Substitutions in a minibinder against the DjlA N-terminal domain

The target is a bacterial co-chaperone DjlA N-terminal domain-containing protein.

Target sequence: MANIFRAARESLAEKLERHRNKPFLEAMMAATALLAHADEEIGLSERLALDFILENVNELKLFDVHQAVNLFRDWGNAIKKDFGTAKKQVLKAVAKFSGDEEKASLLVRASILIAKADGDFNEPEQKVIDELCQVLCLESSAVCHFEPEEEGGA

Starting binder sequence: NWMIDRFLDVIEELRKQSDSPTVQSLLDEAEQIVLIAREIAKDKNYDRERVRYLQAQALELIIEAEKIIKKERKEANQ

Predicted starting complex, target first:
Amino acid sequence: MANIFRAARESLAEKLERHRNKPFLEAMMAATALLAHADEEIGLSERLALDFILENVNELKLFDVHQAVNLFRDWGNAIKKDFGTAKKQVLKAVAKFSGDEEKASLLVRASILIAKADGDFNEPEQKVIDELCQVLCLESSAVCHFEPEEEGGA
Amino acid sequence: NWMIDRFLDVIEELRKQSDSPTVQSLLDEAEQIVLIAREIAKDKNYDRERVRYLQAQALELIIEAEKIIKKERKEANQ
Repeated sequence: MANIFRAARESLAEKLERHRNKPFLEAMMAATALLAHADEEIGLSERLALDFILENVNELKLFDVHQAVNLFRDWGNAIKKDFGTAKKQVLKAVAKFSGDEEKASLLVRASILIAKADGDFNEPEQKVIDELCQVLCLESSAVCHFEPEEEGGA
Repeated sequence: NWMIDRFLDVIEELRKQSDSPTVQSLLDEAEQIVLIAREIAKDKNYDRERVRYLQAQALELIIEAEKIIKKERKEANQ
């Protein structure tokens, strides 16, 4: 568990390098905000995780951290105002990547990493993940499973 | 390095949100790691991968600390 963030960060950075684009950033931030707001307030650590991940990607890509943070905040505000309507809008934005398994998987995994660094999900959070995966035509078990680098050969 | 400053700012803010010894211990450890990263980053050509590694370690501790803070608030509001 302690190494899961580092391993996910390394894999995520390589994949985001190949799939960067503005619509992907917008969808990723929407999904992240929905997951983070499933049953609790956005915390300082979640905002820091967002900054950290985007700074690592930003060294290789054109994405602006300010733009990502603003998107995350705007989606968060919409979710707080009307969860049901905002959720429909989030799922619509994410659906643009349905059928592109590589991008869709990356989107969900990045959202999980930012919103829930250790991968522990309560019932509301798991429901959000299941809905995202349904829209993206993914198996939720495939994207929720983080492998730490323990054991090495098992 | 603006990320190092961000880490230190977040640690400071979280300290204000709980008196729990467990939270303070996690934040103490995270701060020690971030300060090591800051020393490494003083060199213009510093080892970026080592700094990222340390920041990721500190981030895990910060996330754990905030989980405890949120749990404490939830229990206090019941």

All structures and outcomes here are computed predictions, and no binding was measured.

Q: Binder Leu59, in helix 3, rests against target Leu48, Ala49 and Phe52. How does L59P compare with its parent, the starting design?

A: It ranks far lower. Pro59 only grazes target Phe52, although binder Lys67 now meets target Asp118. Lost hydrophobic packing is the likely cause.

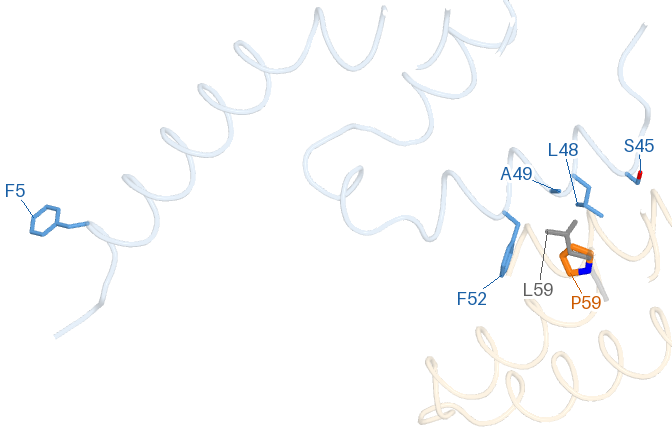
L59P near target Leu48, Ala49 and Phe52, with the old side chain gray, the new one orange and target residues blue. These views use one predicted model apiece and draw its polar contacts as dashes; some don't hold up in repeat predictions, and the text doesn't count them.

Q: Binder Phe7, in helix 1, touches target Leu48 and Phe52. Binder Lys70, in helix 3, hydrogen-bonds to the target's Glu41 backbone and forms a salt bridge with its Glu46. What does F7R/K70R do?

A: Predicted affinity decreases sharply. The binder cannot be placed reliably, and this pair alone does not show which substitution is responsible.

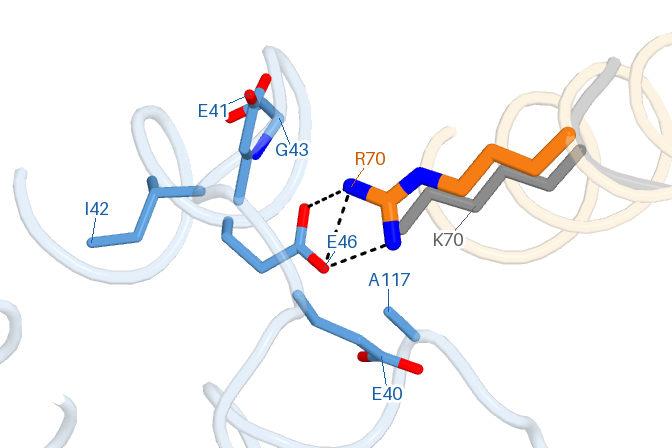
K70R beside target Glu40, Glu41 and Glu46.

Q: What about F7R alone, replacing the ring that lies against target Leu48 and Phe52?

A: It also comes out far behind in the prediction, with no dependable binding position. F7R is thus enough to do the damage, probably by bringing a charge onto a hydrophobic patch. The effect of K70R remains unknown.

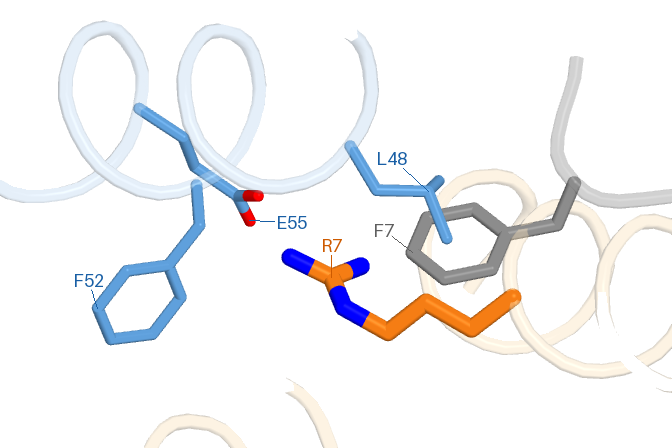
F7R near target Leu48, Phe52 and Glu55.

Q: F7L/I62K changes that same ring along with binder Ile62, which contacts target Ser45 and Leu48 from helix 3. How does it fare?

A: The variant is expected to be a much weaker binder, and its placement is uncertain. A lysine charge beside target Leu48 may be costly, though the smaller Leu7 could contribute.

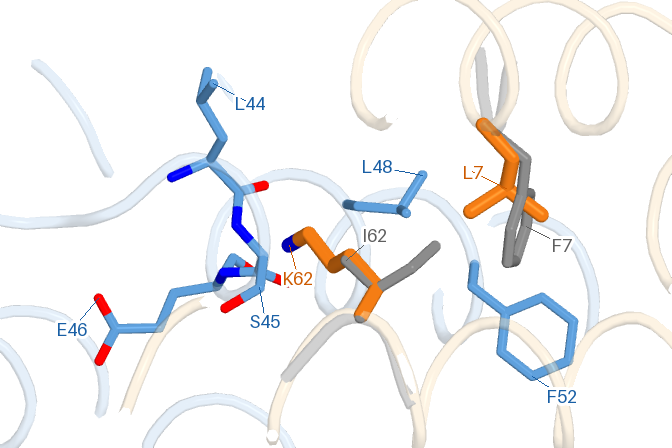
F7L/I62K laid onto the parent's pose, near target Ser45, Leu48 and Phe52.

Q: Binder Arg6, in helix 1, touches target Leu48 and pairs with Asp51. Binder Glu66, in helix 3, lies against target Gly43, Leu44 and Ser45, hydrogen-bonding to the Leu44 and Ser45 backbone and the Ser45 side chain. What follows from R6Q/E66F?

A: The pair is predicted to be strongly deleterious, and no reliable complex emerges. Glutamine lacks the charge for the salt bridge and phenylalanine cannot make those hydrogen bonds, so either loss may matter.

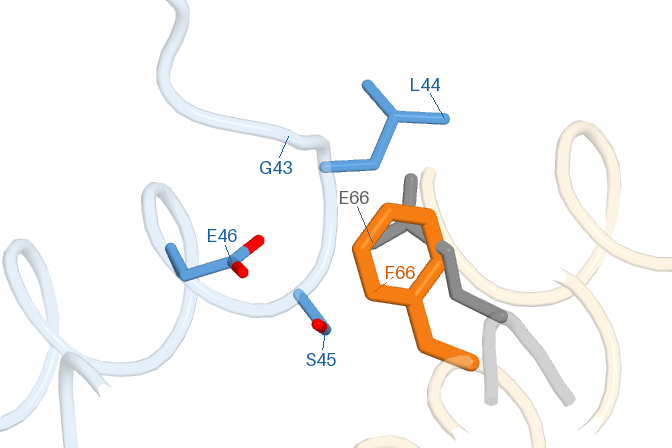
E66F near target Gly43, Leu44 and Ser45.

Q: L59R puts arginine where the binder's leucine meets target Leu48, Ala49 and Phe52. What happens?

A: It ranks lower. The binder shifts, Arg59 keeps only target Ala49, and binder Phe7, Gln55 and Ala56 all lose target Phe52. A charged side chain seems poorly suited to this nonpolar surface.

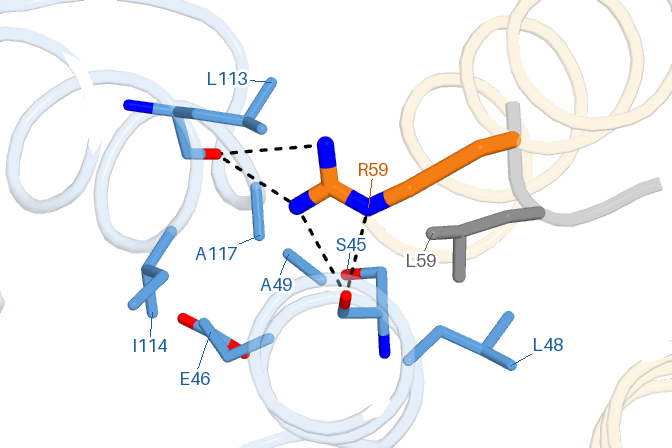
L59R among target Ser45, Leu48 and Ala49.

Q: Binder Arg52, in helix 3, leans on target Asn56. What is the effect of R52Y?

A: It is predicted to be neutral, so the parent stays. Tyr52 retains target Asn56 and adds Phe52, but the added contact brings no evident gain.

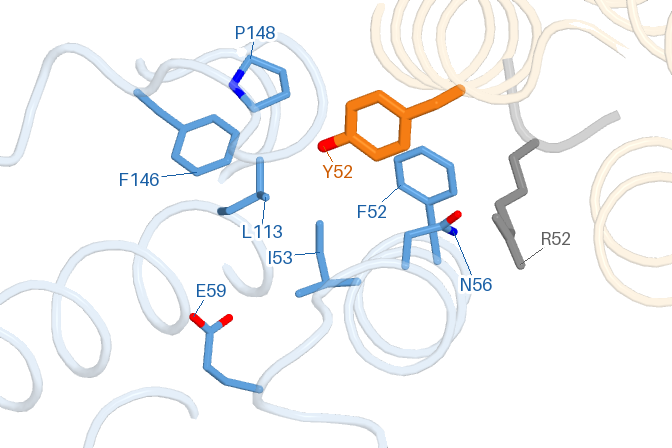
R52Y near target Phe52 and Asn56.

Q: Binder Ile63, in helix 3, touches target Ser45 and Ala117, while binder Glu66 hydrogen-bonds to target Leu44 and Ser45. How does I63V/E66L compare?

A: Predicted affinity decreases greatly. Both new side chains touch only target Ala117. The binder moves, its Lys67 and Lys70 reaching target Gly119 and Asp118 while its Leu14 and Ile62 lose their contacts. The missing Glu66 hydrogen bonds plausibly contribute, though neither substitution is isolated.

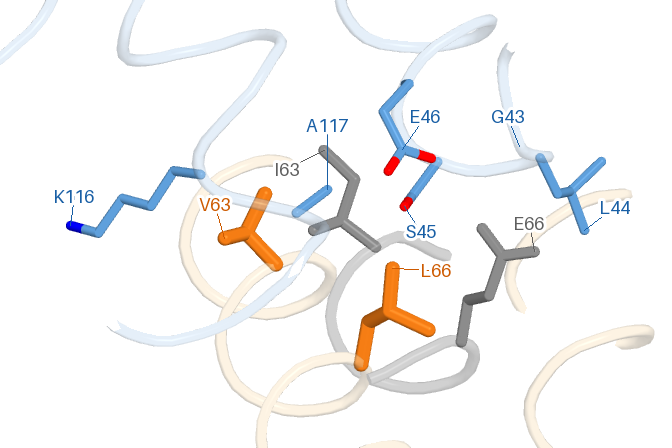
I63V/E66L near target Leu44, Ser45 and Ala117.

Q: Binder Met3, in helix 1, contacts target Asp51, Phe52 and Glu55. What about M3R/E66N, which also replaces the glutamate bonded to target Leu44 and Ser45?

A: It ranks about level and is not carried forward. Arg3 forms salt bridges with target Asp51 and Glu55 and bonds to the Asp51 backbone, while Asn66 merely touches target Ser45. The binder shifts, losing some packing by its Trp2, Phe7 and Leu14. The new salt bridges may offset the losses.

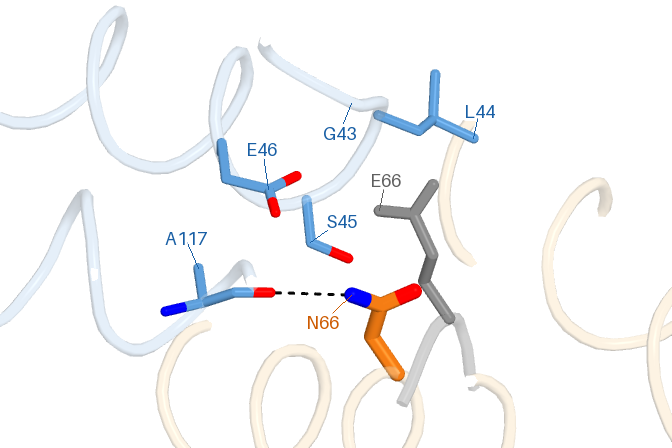
E66N beside target Gly43, Leu44 and Ser45.

Q: Binder Phe7 covers target Leu48 and Phe52, and binder Arg52 touches target Asn56. Where does F7L/R52N stand?

A: It comes out behind in the prediction. Asn52 hydrogen-bonds to target Asn56, but Leu7 reaches only target Leu48, and binder Ile62 loses target Ser45. Thinner packing overall may outweigh the new bond.

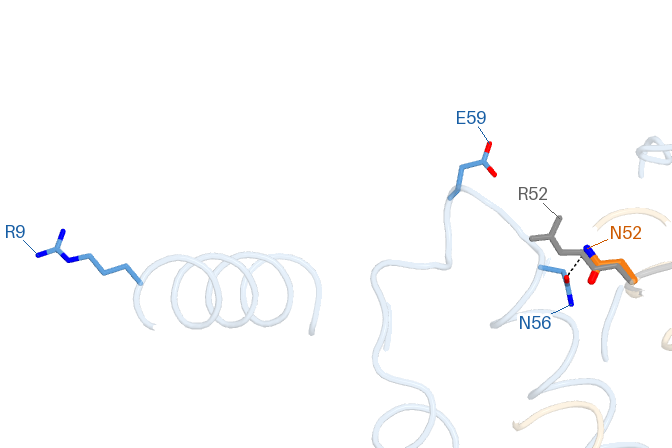
R52N near target Asn56 and Glu59.

Q: Binder Trp2, in helix 1, lies against target Asp51 and Glu55, hydrogen-bonding to the latter. Binder Ala56, in helix 3, touches target Phe52. What does W2M/A56G do?

A: Predicted affinity increases, and this variant becomes the parent. Met2 makes no lasting contact and Gly56 only brushes target Phe52, so the contacts do not explain the gain, and neither substitution can be credited alone.

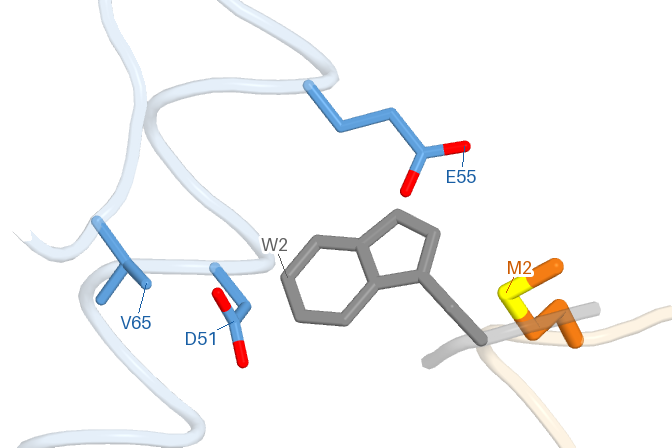
W2M near target Asp51 and Glu55.

Q: L59A shortens the binder leucine that sits against target Leu48, Ala49 and Phe52. How does it compare with the new parent?

A: It ranks far lower. Ala59 has no consistent contact with the target. Together with the proline and arginine variants, this suggests that the position needs hydrophobic bulk.

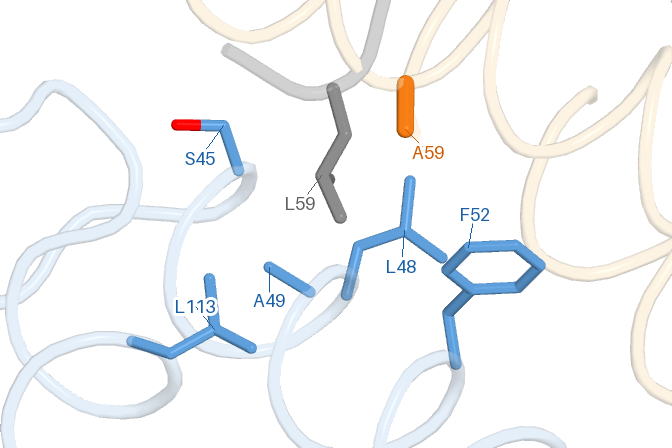
L59A facing target Leu48, Ala49 and Phe52.

Q: In this parent, binder Ile63 contacts target Ser45 and Leu113. What comes of I63L?

A: The substitution is predicted to be beneficial and is carried forward. Leu63 keeps those neighbours and adds target Glu46, Ala49 and Ala117, while binder Arg52 gains a salt bridge to target Glu151. Leucine branches farther from the backbone than isoleucine, which probably fits the space between these target helices better.

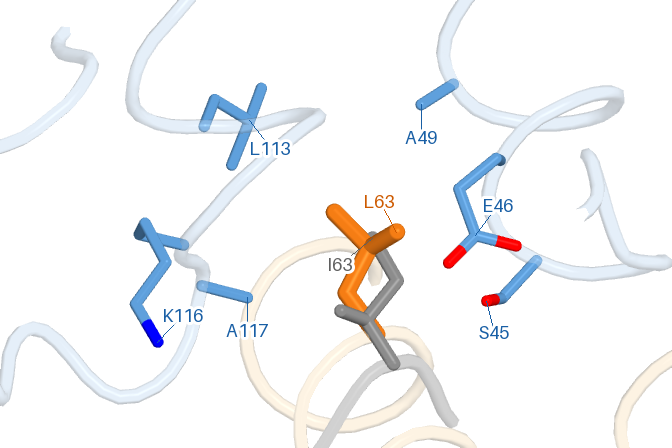
I63L among target Ser45, Glu46, Ala49, Leu113 and Ala117.

Q: Binder Arg6 pairs with target Asp51, and binder Gln55, in helix 3, rests on target Phe52. How does R6N/Q55W fare?

A: A much weaker binder is expected, with no trustworthy placement. Losing the salt bridge or crowding target Phe52 with tryptophan could each be responsible.

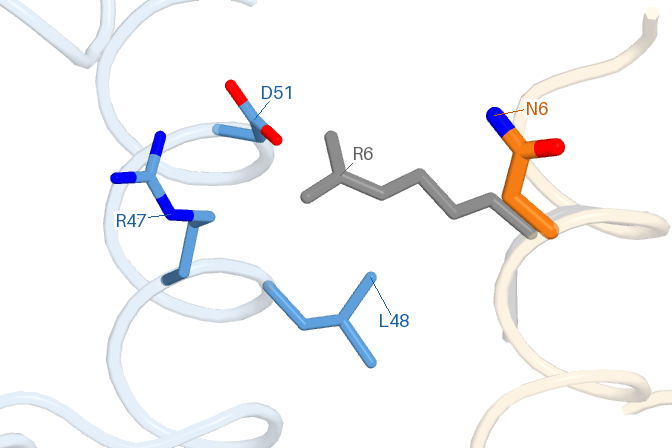
R6N laid onto the parent's pose, near target Arg47, Leu48 and Asp51.

Q: Binder Phe7 contacts target Leu48 and Phe52, while binder Glu60, in helix 3, only skims target Leu113, Ala117 and Phe146. What is the effect of F7H/E60P?

A: It comes out ahead in the prediction and becomes the parent. His7 keeps target Leu48, Pro60 settles against target Leu113, and binder Arg6 gains a salt bridge to target Glu55. Binder Arg52 loses target Glu151, and binder Leu63 loses target Ala49. Proline usually strains a helix, but replacing a charge with a nonpolar ring beside Leu113 may help here. The separate effects of the substitutions are unknown.

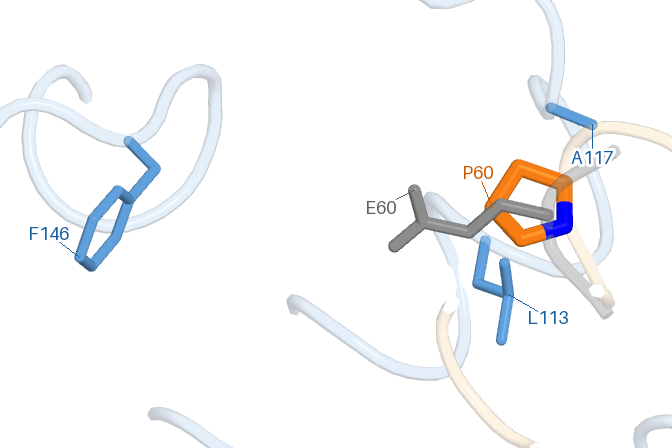
E60P near target Leu113, Ala117 and Phe146.

Q: Binder Glu66 hydrogen-bonds to target Leu44 and Ser45 but lies near the like charge of target Glu46. Binder Lys70 pairs with that glutamate and bonds to the target's Glu41 backbone. What does E66V/K70Q do?

A: Predicted affinity decreases steeply, and no reliable arrangement is found. Any relief of repulsion seems outweighed by giving up the hydrogen bonds and the salt bridge.

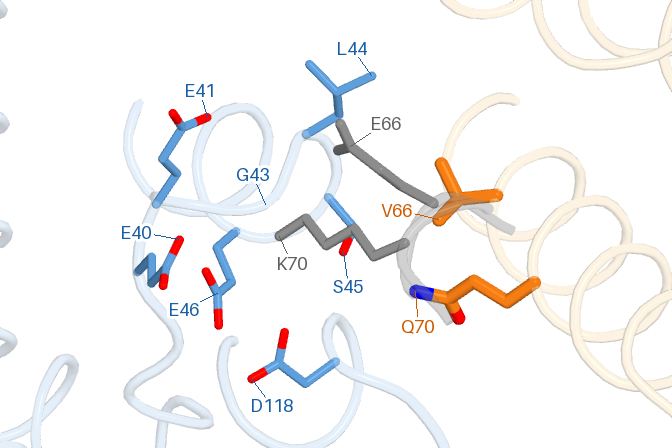
E66V/K70Q near target Glu41, Leu44, Ser45 and Glu46.

The best design carries W2M/F7H/A56G/E60P/I63L. It ranks far higher than the start, and its interface is predicted with confidence.

Final binder sequence: NMMIDRHLDVIEELRKQSDSPTVQSLLDEAEQIVLIAREIAKDKNYDRERVRYLQGQALPLILEAEKIIKKERKEANQ

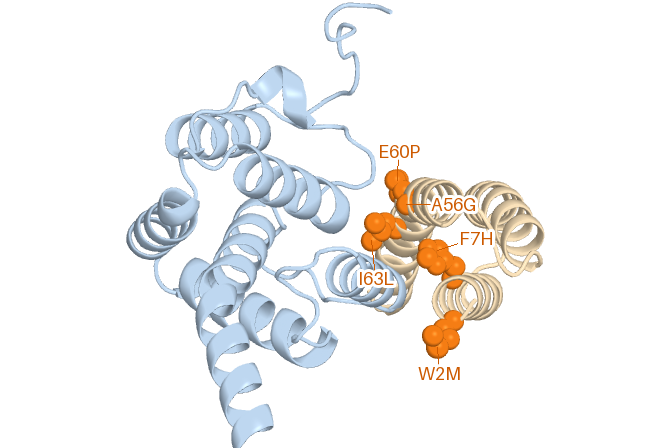
The final complex, with the target pale blue, the binder pale orange and side chains that differ from the start as orange spheres.

The predictions favor a hydrophobic centre, with binder Leu59 against target Leu48, Ala49 and Phe52, supported by binder Val10 and Ile62. Leucine suits position 63 better than isoleucine, spanning target Ser45, Leu113 and Ala117. Position 7 does best with a ring, phenylalanine or histidine, against target Leu48. Met2, Gly56, His7 and Pro60 are supported only as parts of paired substitutions.

Around this centre, the predictions favor binder Glu66 hydrogen-bonding to target Leu44 and Ser45, and positive side chains facing the target's acids: Arg6 toward target Asp51 or Glu55, and Lys67, Lys70 and Lys74 toward target Asp39, Glu40 and Glu46. They argue against arginine at binder position 7 or 59 and against shrinking Leu59. Hydrophobic replacements for Glu66 also look unfavorable, though each came with another substitution.